Nanobody edits against ribosomal silencing factor RsfS

The target, bacterial ribosomal silencing factor RsfS: MVKAKEAVALIERIKELLAEKKAENVVALDLRRVSETLDYFVVASATSTPHLQALERHLLEKLEEEDLRPRPTAGQSPRWVVLDYGEVVVHLMTPEAREYYDLEGFWADAERL

The starting nanobody, numbered sequentially along its chain: EVQLVESGGGVVQPGGSLRLSCAASGFTSDIFMEYWYRQAAGIERELIASIMNWSYPKYVDSVKGRFTISRDNSENTMYLQMNSLRAEDTGLYYCARTEDDEDDESEIYLYWGQGTLVTVSS

This is the structural model for those sequences.
């Protein structure tokens, strides 16, 4: 379980890992003031489905080396991957899916980190 | 064939409670958004709550603290628990769900149920 101070450190680590594999438009949202159950989202774009899969694999592998595994999520979505690390939830999307789902607009009142 | 079926609407007095259900079938994407909308007479549908997958709810201000969205994945069913109902909550309540079809290169679709009527009156 990640505390608030540790959650911010995890967000920075996730941003570093995403940058290593050239994720685009990485945004972190602080949801604590606008949600009873959510603390942070990290949202990033992949340029293609293979790139999306590469970002997912990189996060899973590198964070597992640090003893962090996401909560189980089941299933498939071609254009949207969710990795739930508890207080930090990572959303990887193609640009078209990101515009369509518009999590950032729905959570527009969240603070940006 | 994808299908969403709402149920649980009815007539209730102010201050009362109702629980709406939205049963889904035929969807293939396991990562999706689900929504509750409502429509009062003569007004456009308005989003009132959303839930991503089976978690991460979001509400508009007018229903925060009174309505709770949840999901039972084993039943593939979304719920809306409505408490402390007010006259302005009267309307037709719709569920909606996204579908991201692997075979469609650029399209994510939004599917709608047929609606269930909620009437709050004394």

All structures and binding outcomes here are computed predictions, not measurements.

Mutant 1. The binder edits p.Lys58Tyr in CDR2 and p.Asp100Leu in CDR3 ranked far worse than the starting design, which remained the template. Lys58 had rested against target Phe106 and Trp107, while Asp100 had formed a salt bridge with target Arg79 and a hydrogen bond with Ser77. Leucine can make neither bond with its side chain, a plausible cost, but the mutant had no reliable modelled pose to confirm it.

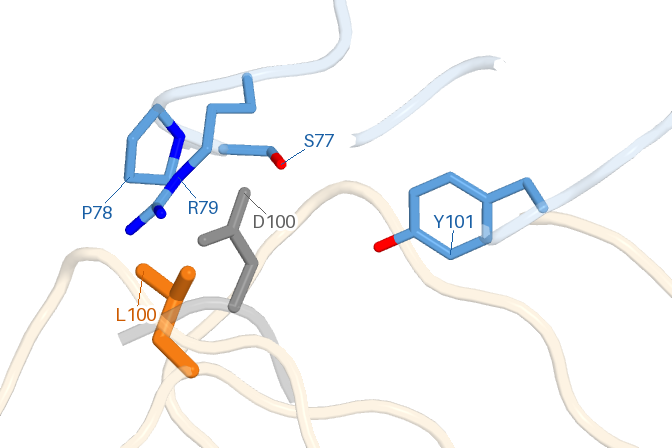
The p.Asp100Leu edit overlaid on the template's pose, with the old side chain gray, the new one orange, and target Ser77, Pro78, Arg79 and Tyr101 blue. In every panel, a dashed line is a polar contact in that particular model; a bond that most other predictions lack is treated as absent in the text.

Mutant 2. Pairing p.Pro57Tyr in CDR2 with p.Asp100Gln gave a predicted loss. Pro57 had only grazed target Thr37 and Trp107, though its rigid ring may have helped shape the loop. Glutamine can form hydrogen bonds but offers no negative charge to target Arg79. The mutant's placement was uncertain, and either edit could have been responsible.

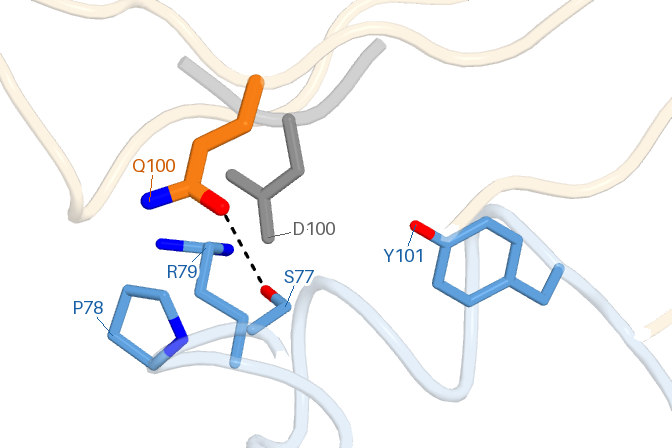
The p.Asp100Gln edit beside target Ser77, Pro78, Arg79 and Tyr101.

Mutant 3. With p.Met52Ile and p.Lys58Tyr, both in CDR2, the design ranked far better and became the template. Ile52 kept methionine's contact with target Trp80 but gave up His91. Tyr58 lost lysine's hydrogen bond to the backbone of target Phe106 yet still lay against Phe106 and Trp107, whose rings may suit an aromatic partner. Elsewhere, binder Met33 reached target Phe106, binder Tyr56 reached Val82, and binder Thr98 gained a hydrogen bond to Tyr101, while binder Asp30 and Asp100 shed some contacts. Neither edit could be credited alone, but Tyr58's presence here cast more suspicion on Leu100 in mutant 1.

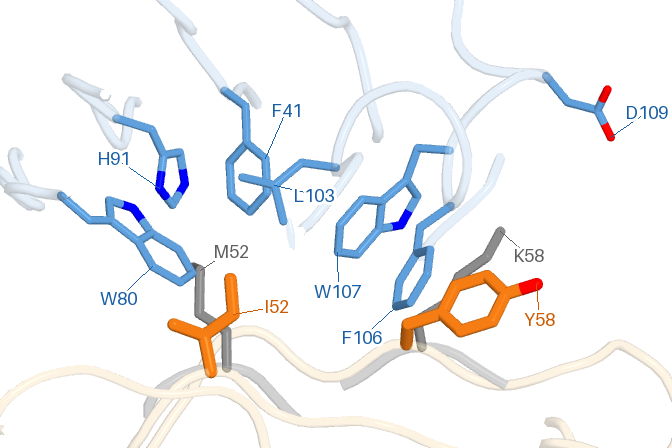
The p.Met52Ile and p.Lys58Tyr edits with target Trp80, His91, Phe106 and Trp107.

Mutant 4. A large predicted loss followed the CDR3 edits p.Thr98Leu and p.Glu105Asp. Thr98 had nestled against target Tyr100 and Tyr101, hydrogen bonding to the latter, and Glu105 had bonded to target Arg79 through its own backbone. Leucine is bulkier than threonine and lacks its hydroxyl, so it may have fitted poorly beside the tyrosines. No dependable pose emerged to test that idea.

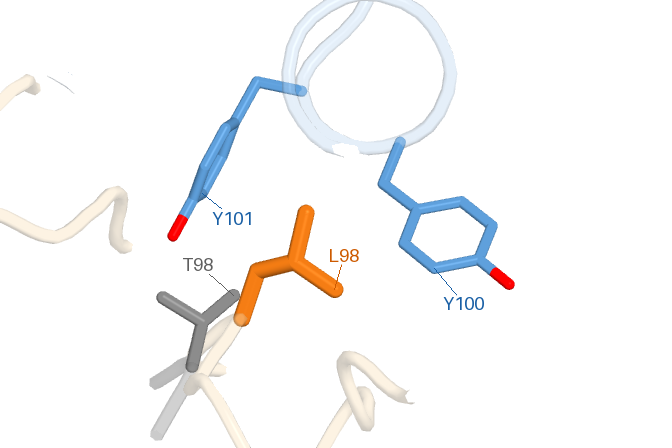
The p.Thr98Leu edit next to target Tyr100 and Tyr101.

Mutant 5. Combining p.Asp30Leu in CDR1 with p.Tyr56Asp in CDR2 ranked far worse. Asp30 had touched target Gly75, whereas Tyr56 had sat among target Leu38, Phe41, Val82 and Val89 and hydrogen bonded to Asp84. The new contacts were uncertain, but aspartate would leave that greasy patch poorly covered and bring a negative charge near another.

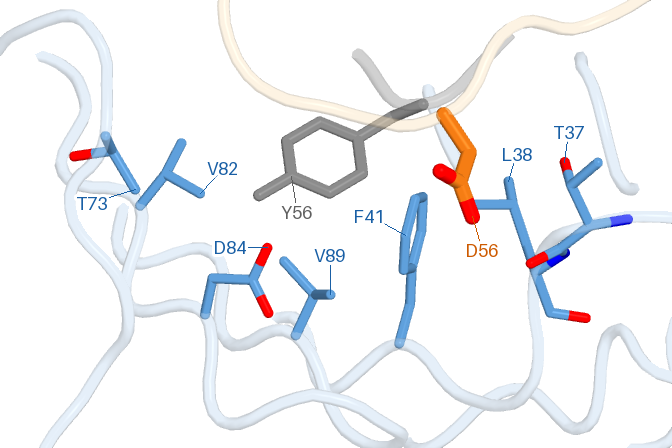
The p.Tyr56Asp edit overlaid on the template's pose, near target Leu38, Phe41, Val82, Asp84 and Val89.

Mutant 6. The edits p.Pro57Ser and, in CDR3, p.Ile108Trp produced a large predicted loss. Pro57 had made only glancing contact, but Ile108 had fitted against Ala97, Tyr100 and Tyr101 on a target helix. Tryptophan may have been too large there, or serine may have loosened CDR2. Without a trustworthy pose, both explanations stayed open.

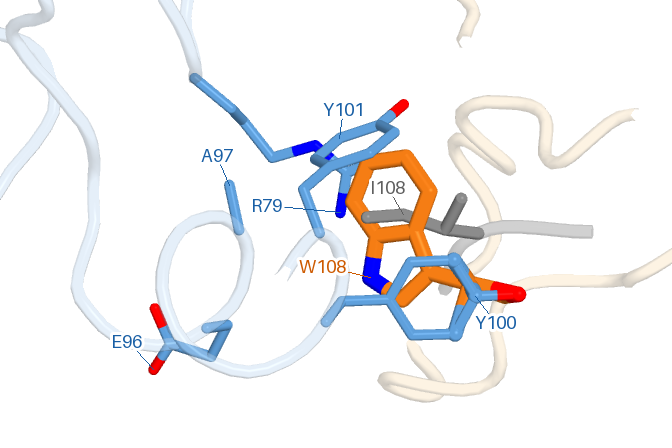
The p.Ile108Trp edit with target Arg79, Glu96, Ala97, Tyr100 and Tyr101.

Mutant 7. Carrying p.Thr98Phe and p.Asp104Tyr in CDR3, this mutant ranked far worse and could not be placed reliably. Asp104 had used its backbone to hydrogen bond with target Arg79, so a new side chain need not have broken that link. Phenylalanine at 98, like leucine before it, may have crowded target Tyr100 and Tyr101 where threonine had fitted.

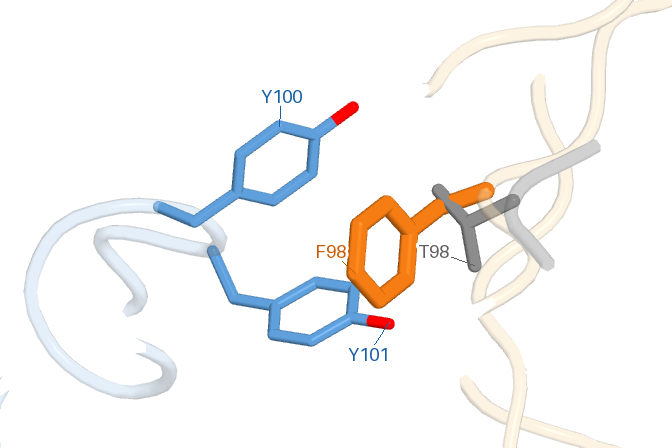
The p.Thr98Phe edit overlaid on the template's pose, beside target Tyr100 and Tyr101.

Mutant 8. The pair p.Ile31Leu in CDR1 and p.Trp54Glu in CDR2 brought a predicted gain, and both were carried into the template. Leu31 kept isoleucine's packing against target Trp80 and Val82 while exchanging Ser77 for Gln76. Trp54 had leaned on target Thr73 and Ala74, but Glu54 found no lasting partner, suggesting that the large ring was dispensable. Leucine's shape may have suited the site better, although the contacts did not clearly explain the gain.

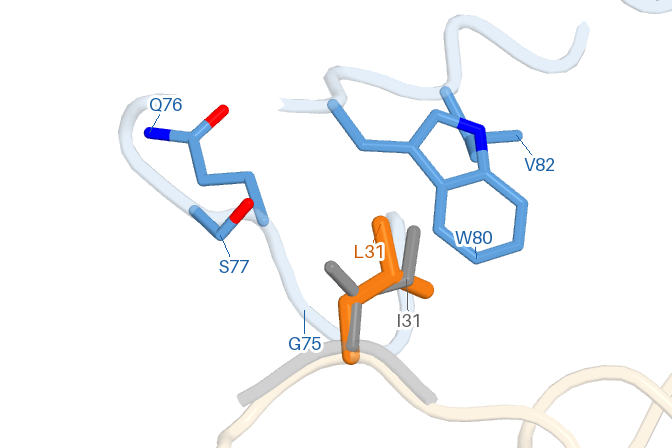
The p.Ile31Leu edit among target Gly75, Gln76, Ser77, Trp80 and Val82.

Mutant 9. Introducing p.Ile52Met and p.Asp100Glu led to a large predicted loss against the new template. The restored methionine touched target Val82 and His91 as well as Trp80, isoleucine's partner. Glu100 preserved the salt bridge to target Arg79 and packed against it too. These contacts did not account for the loss: touching more of the target was no guarantee of ranking better.

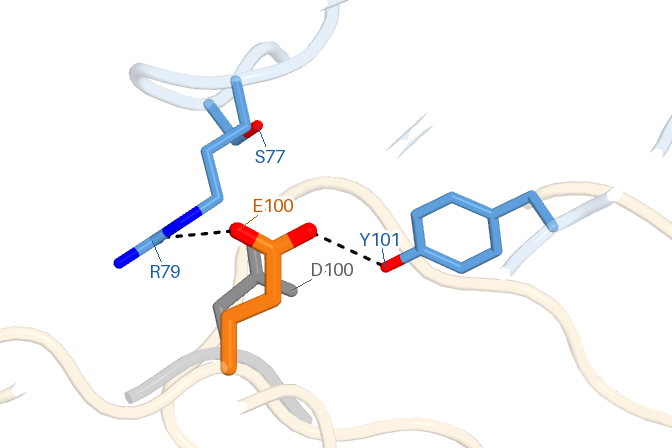
The p.Asp100Glu edit with target Ser77, Arg79 and Tyr101.

Mutant 10. The mutant with p.Tyr56Met and p.Glu105Pro ranked worse. Met56 retained target Leu38 and Phe41 and picked up His91, but lost Val82, Val89 and the hydrogen bond to Asp84. Pro105 maintained the backbone bond to target Arg79, which binder Ile108 now also touched. The missing tyrosine seemed the likelier cause, since methionine replaced only part of its packing and lacked its hydroxyl.

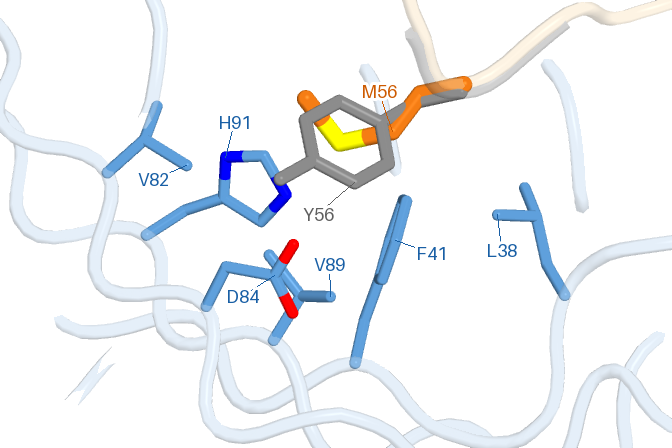
The p.Tyr56Met edit among target Leu38, Phe41, Val82, Asp84, Val89 and His91.

Mutant 11. Together, p.Asp100Glu and p.Glu105Gln left the ranking essentially unchanged, and the template was kept. Glu100 held the salt bridge to target Arg79 and added hydrogen bonds to Ser77 and Tyr101. Gln105 packed against Arg79 in place of the earlier backbone bond, and binder Thr98 lost its hydrogen bond to target Tyr101, so the changes may have balanced out. Glutamate was evidently tolerable at 100 in this setting, which pointed toward Met52 as the trouble in mutant 9.

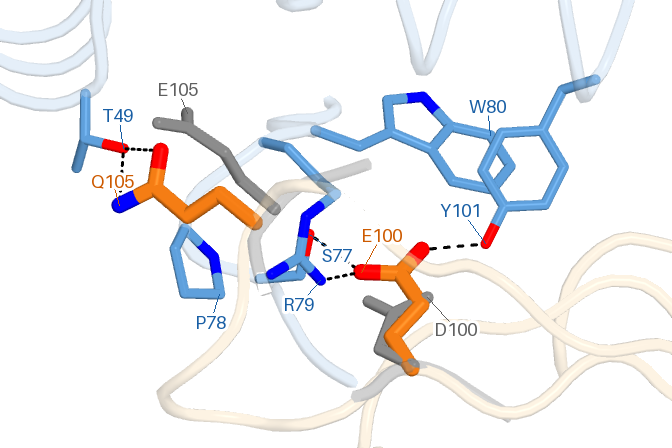
The p.Asp100Glu and p.Glu105Gln edits near target Ser77, Pro78, Arg79, Trp80 and Tyr101.

Mutant 12. When p.Tyr56Met was paired with p.Pro57Thr, the predicted loss was large. Tyr56 had spanned the patch around target Phe41 and Asp84, with Pro57 just brushing Thr37, Leu38 and Trp107. Unlike mutant 10, this one had no convincing pose. Removing the neighbouring proline may have made the loop more flexible and compounded the loss of tyrosine.

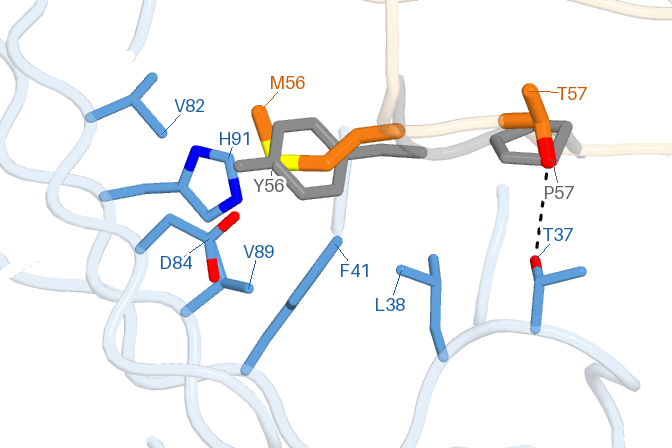
The p.Tyr56Met and p.Pro57Thr edits with target Thr37, Leu38, Phe41, Val82 and Asp84.

Mutant 13. The CDR2 edits p.Asn53Tyr and p.Tyr58Val ranked far worse. Tyr53 touched target Ala74, as asparagine had. Val58 kept target Phe106 and met Val34, but no longer reached Trp107. Binder Lys64 also moved its hydrogen bond from the backbone of target Val34 to that of Arg33, and binder Thr98 lost its bond to Tyr101. Valine may have been too short to span the two target rings that both lysine and tyrosine had reached, though Tyr53 could have contributed.

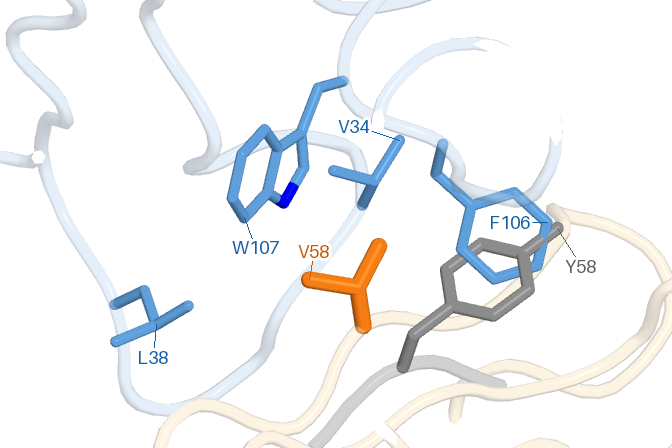
The p.Tyr58Val edit beside target Val34, Leu38, Phe106 and Trp107.

Mutant 14. For p.Asn53Val with p.Tyr56Leu, the result was a large predicted loss and an uncertain pose. Asn53 had rested on target Ala74, and Tyr56 had combined broad packing with a hydrogen bond to target Asp84. Leucine is hydrophobic but shorter and has no hydroxyl, so, as with methionine, a greasy side chain alone may have been insufficient.

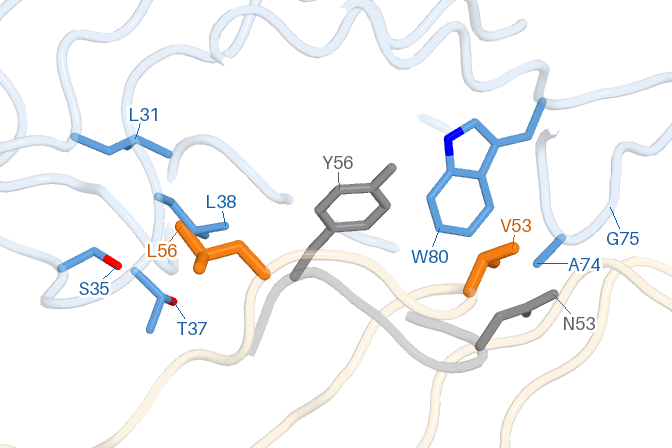
The p.Tyr56Leu and p.Asn53Val edits overlaid on the template's pose, with target Thr37, Leu38, Ala74, Gly75 and Trp80.

Mutant 15. With two arginines, p.Tyr56Arg and p.Thr98Arg, the design ranked far worse. Arg56 could in principle have paired with target Asp84, but no credible pose supported that. Its charge would have had to sit among tyrosine's hydrophobic neighbours, while Arg98 would have needed room beside target Tyr100 and Tyr101. Either mismatch might have been enough.

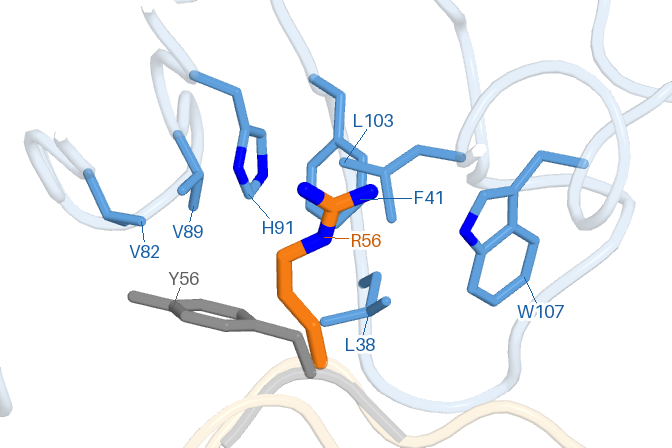
The p.Tyr56Arg edit overlaid on the template's pose, near target Leu38, Phe41, Val82, Val89 and His91.

Mutant 16. The combination of p.Asp30Tyr and p.Asp100Gln gave a predicted loss. Tyr30, like the aspartate it replaced, only skimmed the target loop at Gly75 and Gln76. Gln100 still lay against target Arg79, but the salt bridge was gone. Alongside mutants 2 and 11, this suggested that negative charge at 100 mattered more than exact length.

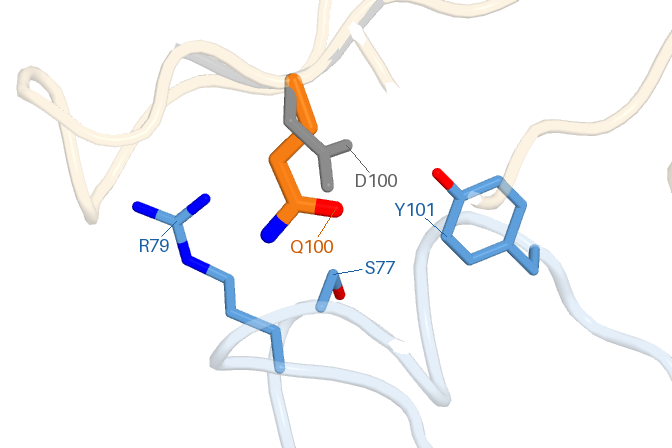
The p.Asp100Gln edit with target Ser77, Arg79 and Tyr101.

Mutant 17. In CDR2, p.Ser50Glu and p.Ile52Tyr together ranked far worse. Ser50 had scarcely reached target Phe106, and Ile52 had sat against Trp80. The mutant's contacts could not be established, but glutamate would bring charge near an aromatic surface, and tyrosine may have overfilled the space isoleucine occupied.

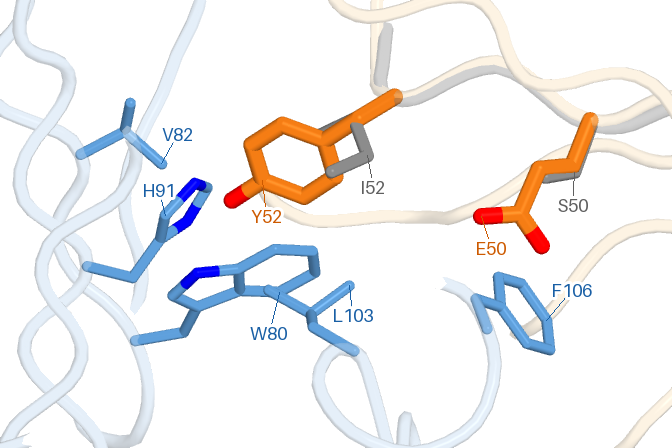
The p.Ile52Tyr and p.Ser50Glu edits overlaid on the template's pose, with target Trp80, Val82, His91, Leu103 and Phe106.

The best design overall was mutant 8, which carried p.Ile31Leu, p.Met52Ile, p.Trp54Glu and p.Lys58Tyr. It ranked far better than the start, and its interface was modelled with confidence.

Its sequence: EVQLVESGGGVVQPGGSLRLSCAASGFTSDLFMEYWYRQAAGIERELIASIINESYPYYVDSVKGRFTISRDNSENTMYLQMNSLRAEDTGLYYCARTEDDEDDESEIYLYWGQGTLVTVSS

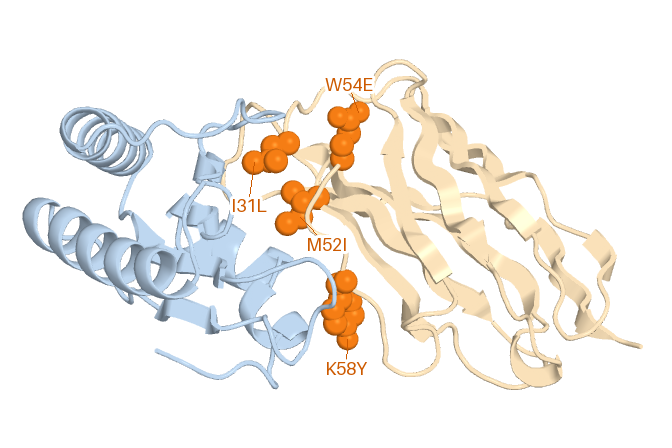
The whole final complex, with the target pale blue, the binder pale orange and the side chains that differ from the start as orange spheres.

Against RsfS, the predictions favored well-fitted hydrophobic and aromatic side chains with a few polar links, although the paired edits left each preference an inference. Binder Tyr56 appeared central, covering target Leu38, Phe41, Val82 and Val89 while bonding to Asp84, and every mutant that replaced it ranked worse. Binder Tyr58 spanned target Phe106 and Trp107, with binder Met33, Tyr35 and Leu47 also surrounding Phe106. Branched aliphatic side chains, binder Leu31 and Ile52, suited target Trp80.

In CDR3, the predictions favored small Thr98 and medium-sized Ile108 against the target helix bearing Tyr100 and Tyr101, plus an acidic residue at binder position 100 for target Arg79. They argued against replacing binder Tyr56 or Pro57, shortening position 58 to valine, removing the charge at 100, or putting longer or bulkier side chains at 52, 98 and 108.